User: What is the target here, and which part of it does the binder face?

Advisor: It is the energy transducer TonB from Comamonadaceae, possibly just one domain of it. TonB proteins pass energy from the inner membrane to transporters in the outer membrane. The site mixes greasy and charged surface: helices carry Y26, L29, P67, E68, P71, W72, R75, M76 and A79, strands carry Y40 and G104, and loops carry L38, A65, R102 and A103. All the structures and binding effects discussed here are computed, not measured, and may be mistaken.

User: These are the sequences I'm starting from. The binder is an antibody Fv, numbered sequentially along each chain. I'll mark its residues H: or L: and leave the target's bare.

Target: MVAAPSAAETPQDYKQDAARHLYAAYAPLVRKGKLEPLLYGVAIVETELDVDGKVLGVQILRPPAAPEVGPWIVRMIQAASPLPAPARMGPGRFTEIWLVERAGTFQLDTLSEGQN
Starting binder: VH: QVQLQQSDAELVKPGASVKISCKASGYLFIPFAIHWAKQKPEQGLEWIGYIIPVDGTTKYNEKFKGKATLTADKSSSTAYMQLNSLTSEDSAVYFCKRELGDHWGQGTTLTVSS VL: DIQMTQSPASLSVSVGETVTITCRASENIYNRLAWYQQKQGKSPQLLVYAADKLEDGVPSRFSGSGSGTQYSLKINSLQSEDFGSYYCQHEDEDSWTFGGGTRLEIK

Here is the predicted structure of the unmutated complex.
């Protein structure tokens, strides 16, 4: 499904639209409530978009300790392309922190509900 | 609940081929790699390779190139392993496993016998 | 390719004893090592991941340790349900390597 364009005017507001899009795309994998005390992987991820929200690239800026988590995050972001078109901000890059549990459930820092 | 259900035990003759299935349920199948491992009786585990269902990407342990072929059917959430040119050395239990977490199939016993 | 050398290959021990199983990697694996228990006829079950992190539900008598190329699984005060086979596993981003396994037999 193609996401509606983002009305966000700032990078901080755009990150929320992108995070909500990813939560909609992967709803069964989104951890509801607080994260478990010991995360399997925490990664800082940069995503590059074109003017239409198509994912041009995904880079792991800080790799997680568990080596399979990074490539898994990249596949998740690529499969959710296009993200909401950055109609007001224009094309560019944004970062997100992925908080991944051992079972393959996750939260994004932008929408995180905390950790126990 | 994540579940990987493997196909039933097989008894086959040398030289034949077999296709073992691993049906996934309880999670979103496409983005998770499925690994396969071999275990001969009274011996250790041996990694065969993996497949990533979203794009069909595979990687094989060099020992199993030409022996094993990994595929996945996205519409049925099922991963497959075909083993060719079977010999008695292929008699083993074969497991599938999802990446992330501790999610194994129950194992499929293959017996290659004349 | 990374080689994993696991020892001993087998042990016969009594309930209540303490056991140490070791796994040596051919090069630094940066704590990317798991320990599995396998009962006869069953699939492997995870005990320890990332060298020293105990999987949920695993009894605290199990512990993992080590770094670099040398890793150990320790079982304190062995229980009758602990017999079976144990495997170390190295997981990098695109391949797995298992140790040769240790059969633990209870006297």

Round 1 makes two changes, H:G101→F and L:R32→F. In the reference, H:G101 shares a backbone-to-backbone hydrogen bond with R102, and L:R32 rests on P67. Classify the effect on interface affinity: enhancing, neutral or detrimental?

Advisor: Detrimental, and predicted to be severely so; the reference stays. The model finds no reliable placement for either phenylalanine. Two bulky rings may crowd the interface, but the changes came together, so neither can be blamed alone.

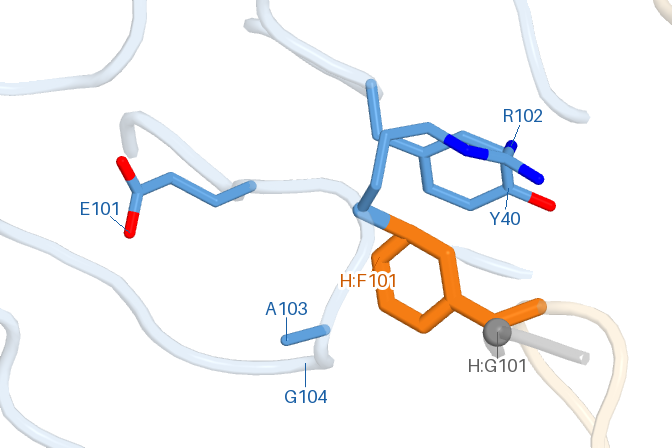
H:G101→F near Y40, R102 and A103, with the old side chain in gray, the new one in orange and the target's residues in blue. Here and below, any dashes link polar atoms that lie close in one sampled model; only those that persist from model to model count as bonds in the text.

User: Round 2 is H:P31→I. The proline's backbone hydrogen-bonds to R75, and its ring touches M76. Is complex formation favoured or disfavoured?

Advisor: Favoured, according to the prediction, so I31 joins the reference. It keeps the backbone bond to R75 and the contact with M76, and adds contacts with Y26 and R75. The likely reason is its larger greasy surface. L:Y49 loses its contact with R102.

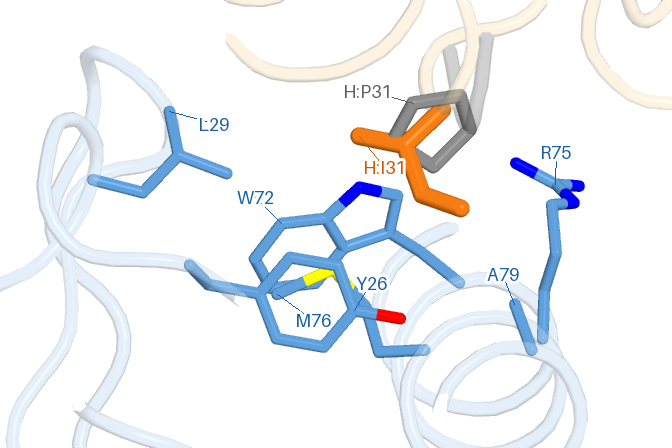
H:P31→I, drawn with Y26, R75 and M76.

User: Round 3 pairs H:L28→S with L:A50→G. H:L28 sits on Y26 and L29, while L:A50 only grazes A65. Does the binder hold onto the target any differently?

Advisor: Yes, it is predicted to lose some hold, and the reference stands. S28 still touches Y26 but not L29, and G50 has no lasting contact. A small polar serine probably offers L29 too little greasy surface, though the pair isn't separated.

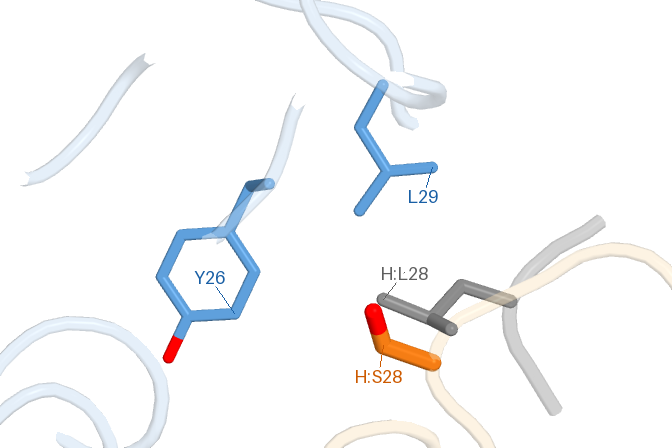
H:L28→S beside Y26 and L29.

User: Round 4 is H:L100→E. The leucine lies against Y40, E68, V69 and W72, and its backbone hydrogen-bonds to E68. Enhancing, neutral or detrimental?

Advisor: Detrimental, with a large predicted loss, so leucine stays. The model can't place the glutamate with confidence. A negative charge next to E68, in a largely greasy setting, is a plausible cause.

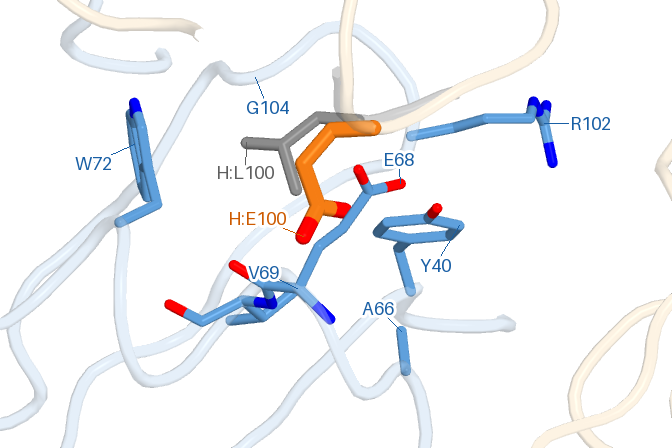
H:L100→E laid onto the earlier design's pose, with Y40, E68 and W72.

User: Round 5 is H:R98→S. The arginine's side chain hydrogen-bonds to the backbone of A103. Is formation of the complex favoured or disfavoured?

Advisor: Disfavoured, in the model's estimate, and the change is dropped. S98 makes no stable contact, and the binder settles differently: H:L100 gives up E68 and H:F32 gives up G104. Serine is probably too short to replace arginine's reach.

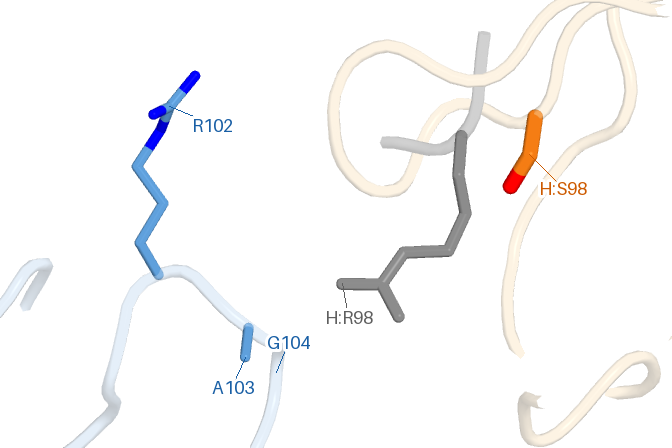
H:R98→S near R102, A103 and G104.

User: Round 6 combines H:V54→Q and H:G101→V. H:V54 brushes R75, and the backbone of H:G101 now hydrogen-bonds to Y40. If we swap both in, does the binder hold on any differently?

Advisor: Yes, it is expected to lose hold badly, so the reference is unchanged. Q54 grazes R75 and A79, while V101 touches A103 without the old hydrogen bond. That lost bond may matter, but the two effects can't be split.

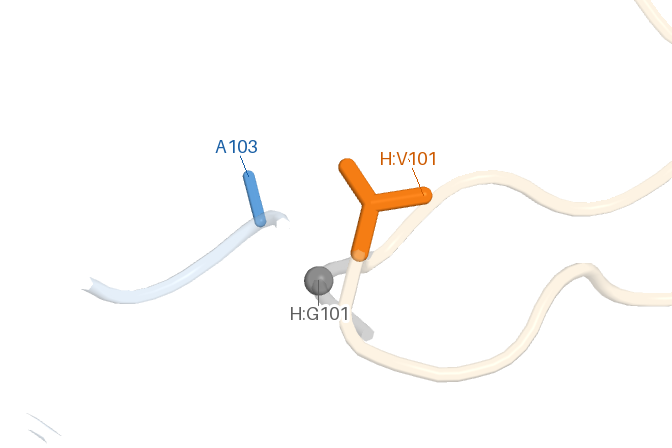
H:G101→V at A103, with the old binder laid onto the new pose.

User: Round 7 pairs H:F32→G with L:R32→L. H:F32 lies against L29, W72 and G104; L:R32 still rests on P67. How would you classify it?

Advisor: Detrimental, and heavily so by prediction; neither change is kept. Neither new residue gets a dependable position. Glycine has no side chain to replace the aromatic ring, which is a likely contributor, though leucine's share is unknown.

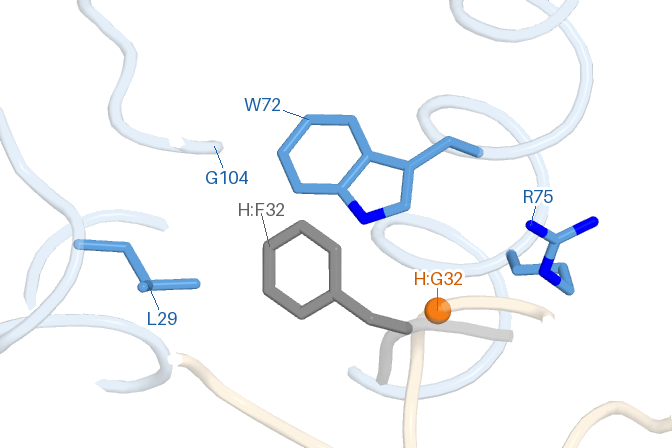
H:F32→G facing L29, W72 and G104.

User: Round 8 is H:I52→D. The isoleucine sits on R75. Given that arginine's positive charge, is binding favoured or disfavoured?

Advisor: Strongly disfavoured in the prediction, so isoleucine remains. D52 does form a salt bridge with R75, yet H:I31 loses its contact with R75 and H:F32 its contact with G104. Perhaps burying the acid costs more than the bridge returns.

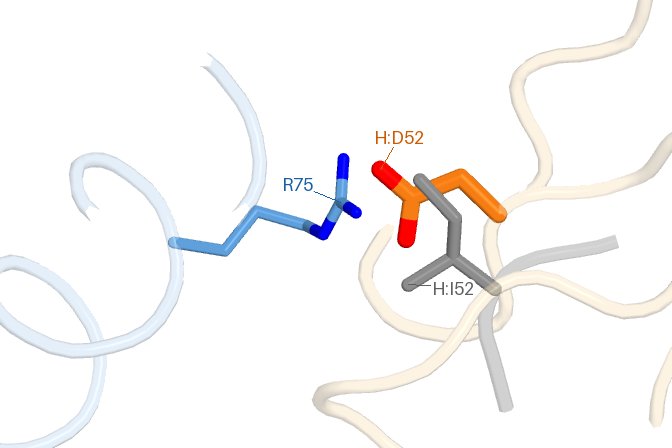
H:I52→D next to R75.

User: Round 9 returns to H:L28, which touches Y26 and L29, and makes it L28→W. Does that alter the hold?

Advisor: Yes, much of it is lost, as modelled, and the reference keeps leucine. W28 merely skims A25 and P28, and H:I31 comes off Y26. Tryptophan is probably too bulky for this spot.

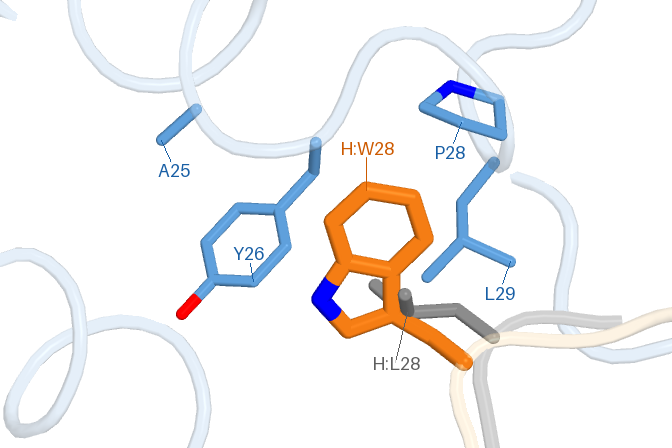
H:L28→W among A25, Y26, P28 and L29.

User: Round 10 joins H:I52→V and H:G101→D. H:I52 sits on R75, and H:G101's backbone hydrogen-bonds to Y40. Enhancing, neutral or detrimental?

Advisor: Enhancing, the prediction says, and both changes enter the reference. V52 still covers R75. D101 trades the Y40 bond for a backbone-to-backbone one with R102 and touches A103. An acid may suit the neighbourhood of positively charged R102, but no salt bridge appears, and the credit can't be divided.

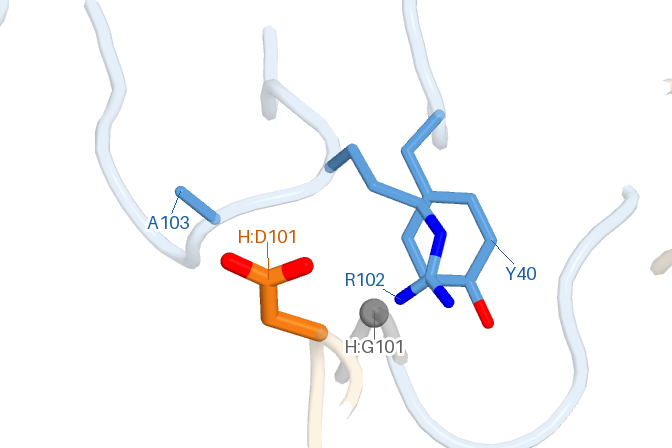
H:G101→D near Y40, R102 and A103.

User: Round 11 is H:I31→L, nearly the same size and just as greasy. H:I31 touches Y26, R75 and M76 and keeps its backbone bond to R75. Favoured or disfavoured?

Advisor: Disfavoured, and by a large predicted margin, so isoleucine stays. L31 keeps Y26 and M76 but loses both the contact and the hydrogen bond with R75. Since size and greasiness barely change, the side chain's shape probably matters.

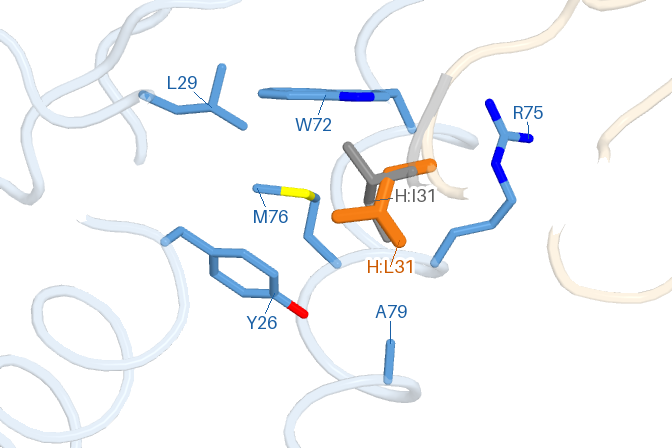
H:I31→L with Y26, R75 and M76.

User: Round 12 is L:E93→Y. The glutamate lies against P67 and P71. Does the variant hold on any differently?

Advisor: Yes, the model has it holding far less well, and the glutamate is retained. Y93 touches the same two prolines, but H:I31 loses Y26 and H:D101 loses its bond with R102. The larger ring may disturb its surroundings; its own contacts don't explain the drop.

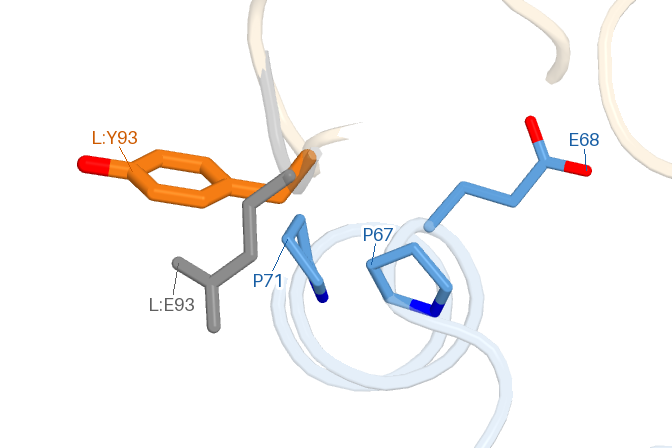
L:E93→Y by P67, E68 and P71.

User: Round 13 makes H:F32→E and H:A33→V together. H:F32 sits on L29, W72 and G104, and H:A33 just grazes R75. What is the effect on affinity?

Advisor: Detrimental, with a steep predicted fall; both are rejected. Neither residue can be placed reliably. A charged side chain in place of an aromatic one against L29 and W72 is a likely problem, though valine may contribute.

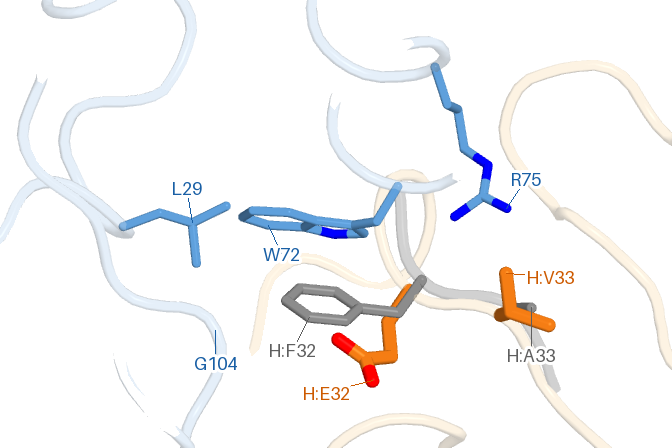
H:F32→E and H:A33→V laid onto the earlier design's pose, with L29, W72, R75 and G104.

User: Round 14 keeps an aromatic there, H:F32→W, and adds L:E93→V. The old residues touch L29, W72 and G104, and P67 and P71. Is the complex favoured or disfavoured?

Advisor: Very much disfavoured, by prediction, and the reference holds. Again the model settles on no position for either one. Tryptophan may be too large where phenylalanine fits, but this pair can't show which change does the harm.

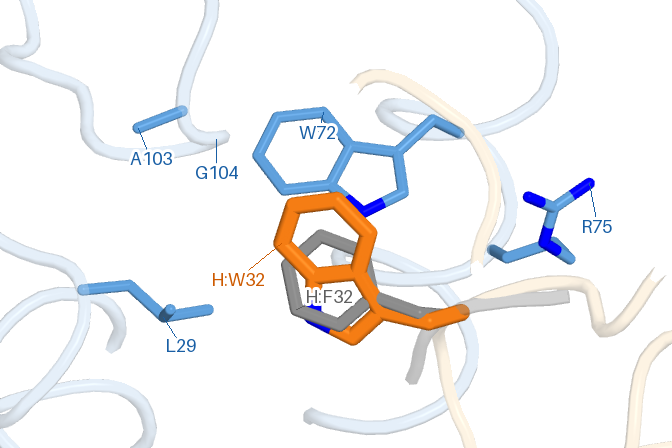
H:F32→W around L29, W72 and G104.

User: Round 15 tries H:A33→M alone. The alanine only grazes R75. Does the binder hold on differently?

Advisor: Yes, it is predicted to hold much less well, so alanine stays. M33 makes fuller contact with R75, but H:V54 loses its own. The longer side chain probably crowds its neighbour.

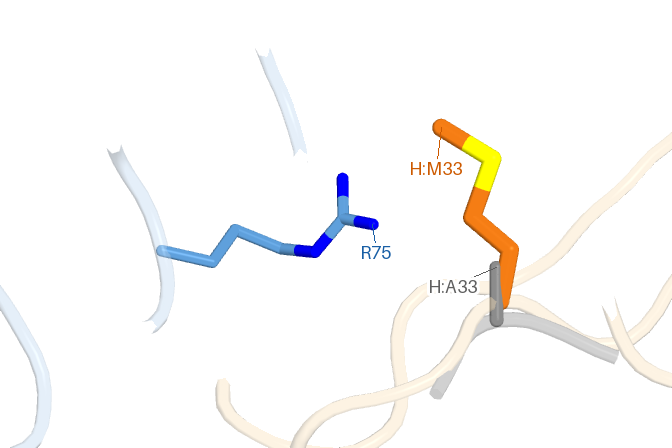
H:A33→M against R75.

User: Round 16 combines H:I31→M and H:A33→D. H:I31 holds Y26, R75 and M76, with H:A33 lightly touching R75. Enhancing, neutral or detrimental?

Advisor: Detrimental, and the modelled loss is large; nothing carries over. Neither residue has a trustworthy placement, so there are no new contacts to explain the result, and the two changes can't be told apart.

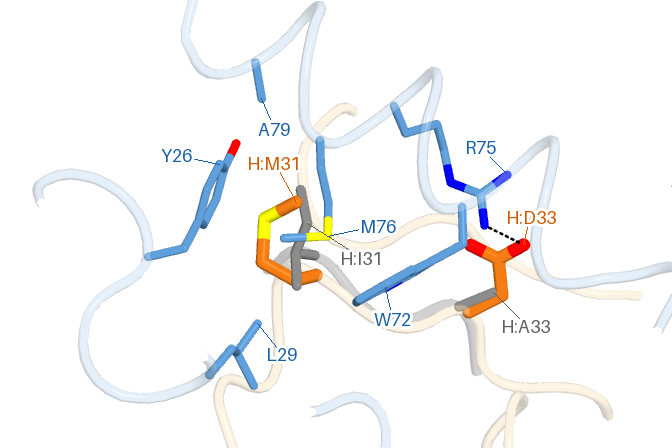
H:I31→M and H:A33→D near Y26, R75 and M76.

User: Round 17 pairs H:L100→S with L:Y49→W. H:L100 covers Y40, E68 and W72 and has its backbone bond to E68; L:Y49 touches Y40 and R102. Favoured or disfavoured?

Advisor: Disfavoured once more in the prediction, and strongly; the reference is kept. The model is unsure where both new residues go. Serine gives up most of leucine's greasy surface, a probable part of the loss, but the tryptophan is untested alone.

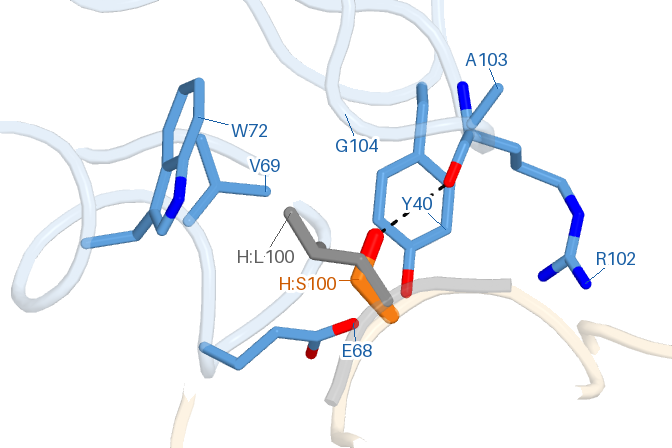
H:L100→S among Y40, E68 and W72.

User: Round 18 makes L:R32→N and L:E55→A. L:R32 rests on P67, and L:E55 forms a salt bridge with R102. If we swap these in, is the hold any different?

Advisor: Yes, it is predicted to be better, and both changes are carried forward. N32 still touches P67, while A55 has no steady contact, so the salt bridge is gone. The contacts don't explain the gain or show which change brings it.

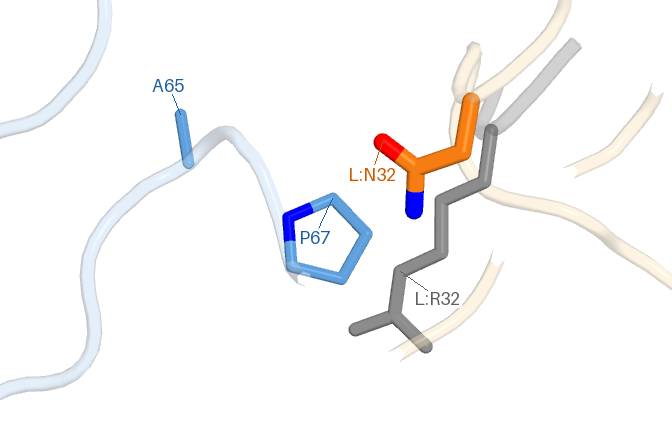
L:R32→N with A65 and P67.

User: Which design stands as the best overall?

Advisor: The one from round 18. It carries H:P31→I, H:I52→V, H:G101→D, L:R32→N and L:E55→A, and it is predicted to be far better than the start.

Final binder: VH: QVQLQQSDAELVKPGASVKISCKASGYLFIIFAIHWAKQKPEQGLEWIGYIVPVDGTTKYNEKFKGKATLTADKSSSTAYMQLNSLTSEDSAVYFCKRELDDHWGQGTTLTVSS VL: DIQMTQSPASLSVSVGETVTITCRASENIYNNLAWYQQKQGKSPQLLVYAADKLADGVPSRFSGSGSGTQYSLKINSLQSEDFGSYYCQHEDEDSWTFGGGTRLEIK

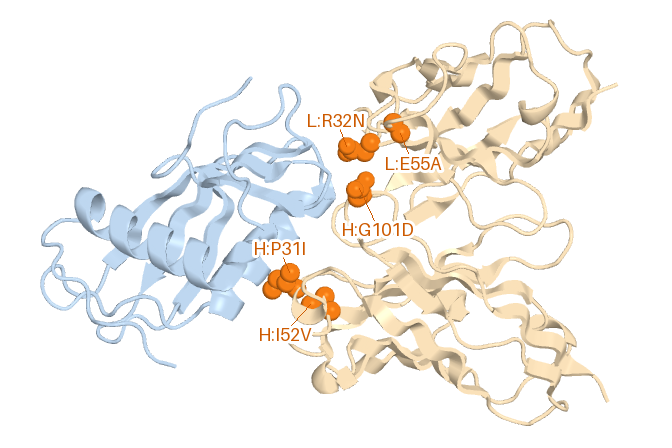
The whole final complex, with the target in pale blue, the binder in pale orange and the side chains that differ from the start as orange spheres.

User: So what does this target want from a binder?

Advisor: The predictions favor a greasy, closely fitted heavy-chain core. At H:100, leucine covers Y40, E68, W72 and G104; glutamate alone does badly, as does serine in a pair. At H:32, phenylalanine meets L29, W72 and G104; glycine, glutamate and tryptophan all fail, though always with a partner change.

At H:31, isoleucine suits Y26, R75 and M76 better than proline, and even leucine is a poor substitute. H:28 favors a mid-sized greasy leucine: tryptophan fails alone, and serine does worse in a pair. H:33 favors small alanine, since methionine alone is harmful.

Around the charges, a salt bridge is no guarantee. At H:52, aspartate pairs with R75 yet does badly, while small, greasy valine appears in a winning pair. H:98 wants arginine's long, polar reach to A103's backbone. At H:101, aspartate does well alongside V52, whereas phenylalanine and valine appear only in losing pairs.

On the light chain, L:93 favors glutamate beside P67 and P71 over tyrosine. Asparagine at L:32 and alanine at L:55 are favored together, with their separate shares unknown. Above all, avoid added bulk in the tight spots and charge in the greasy core, and don't judge a change by its own new contact alone.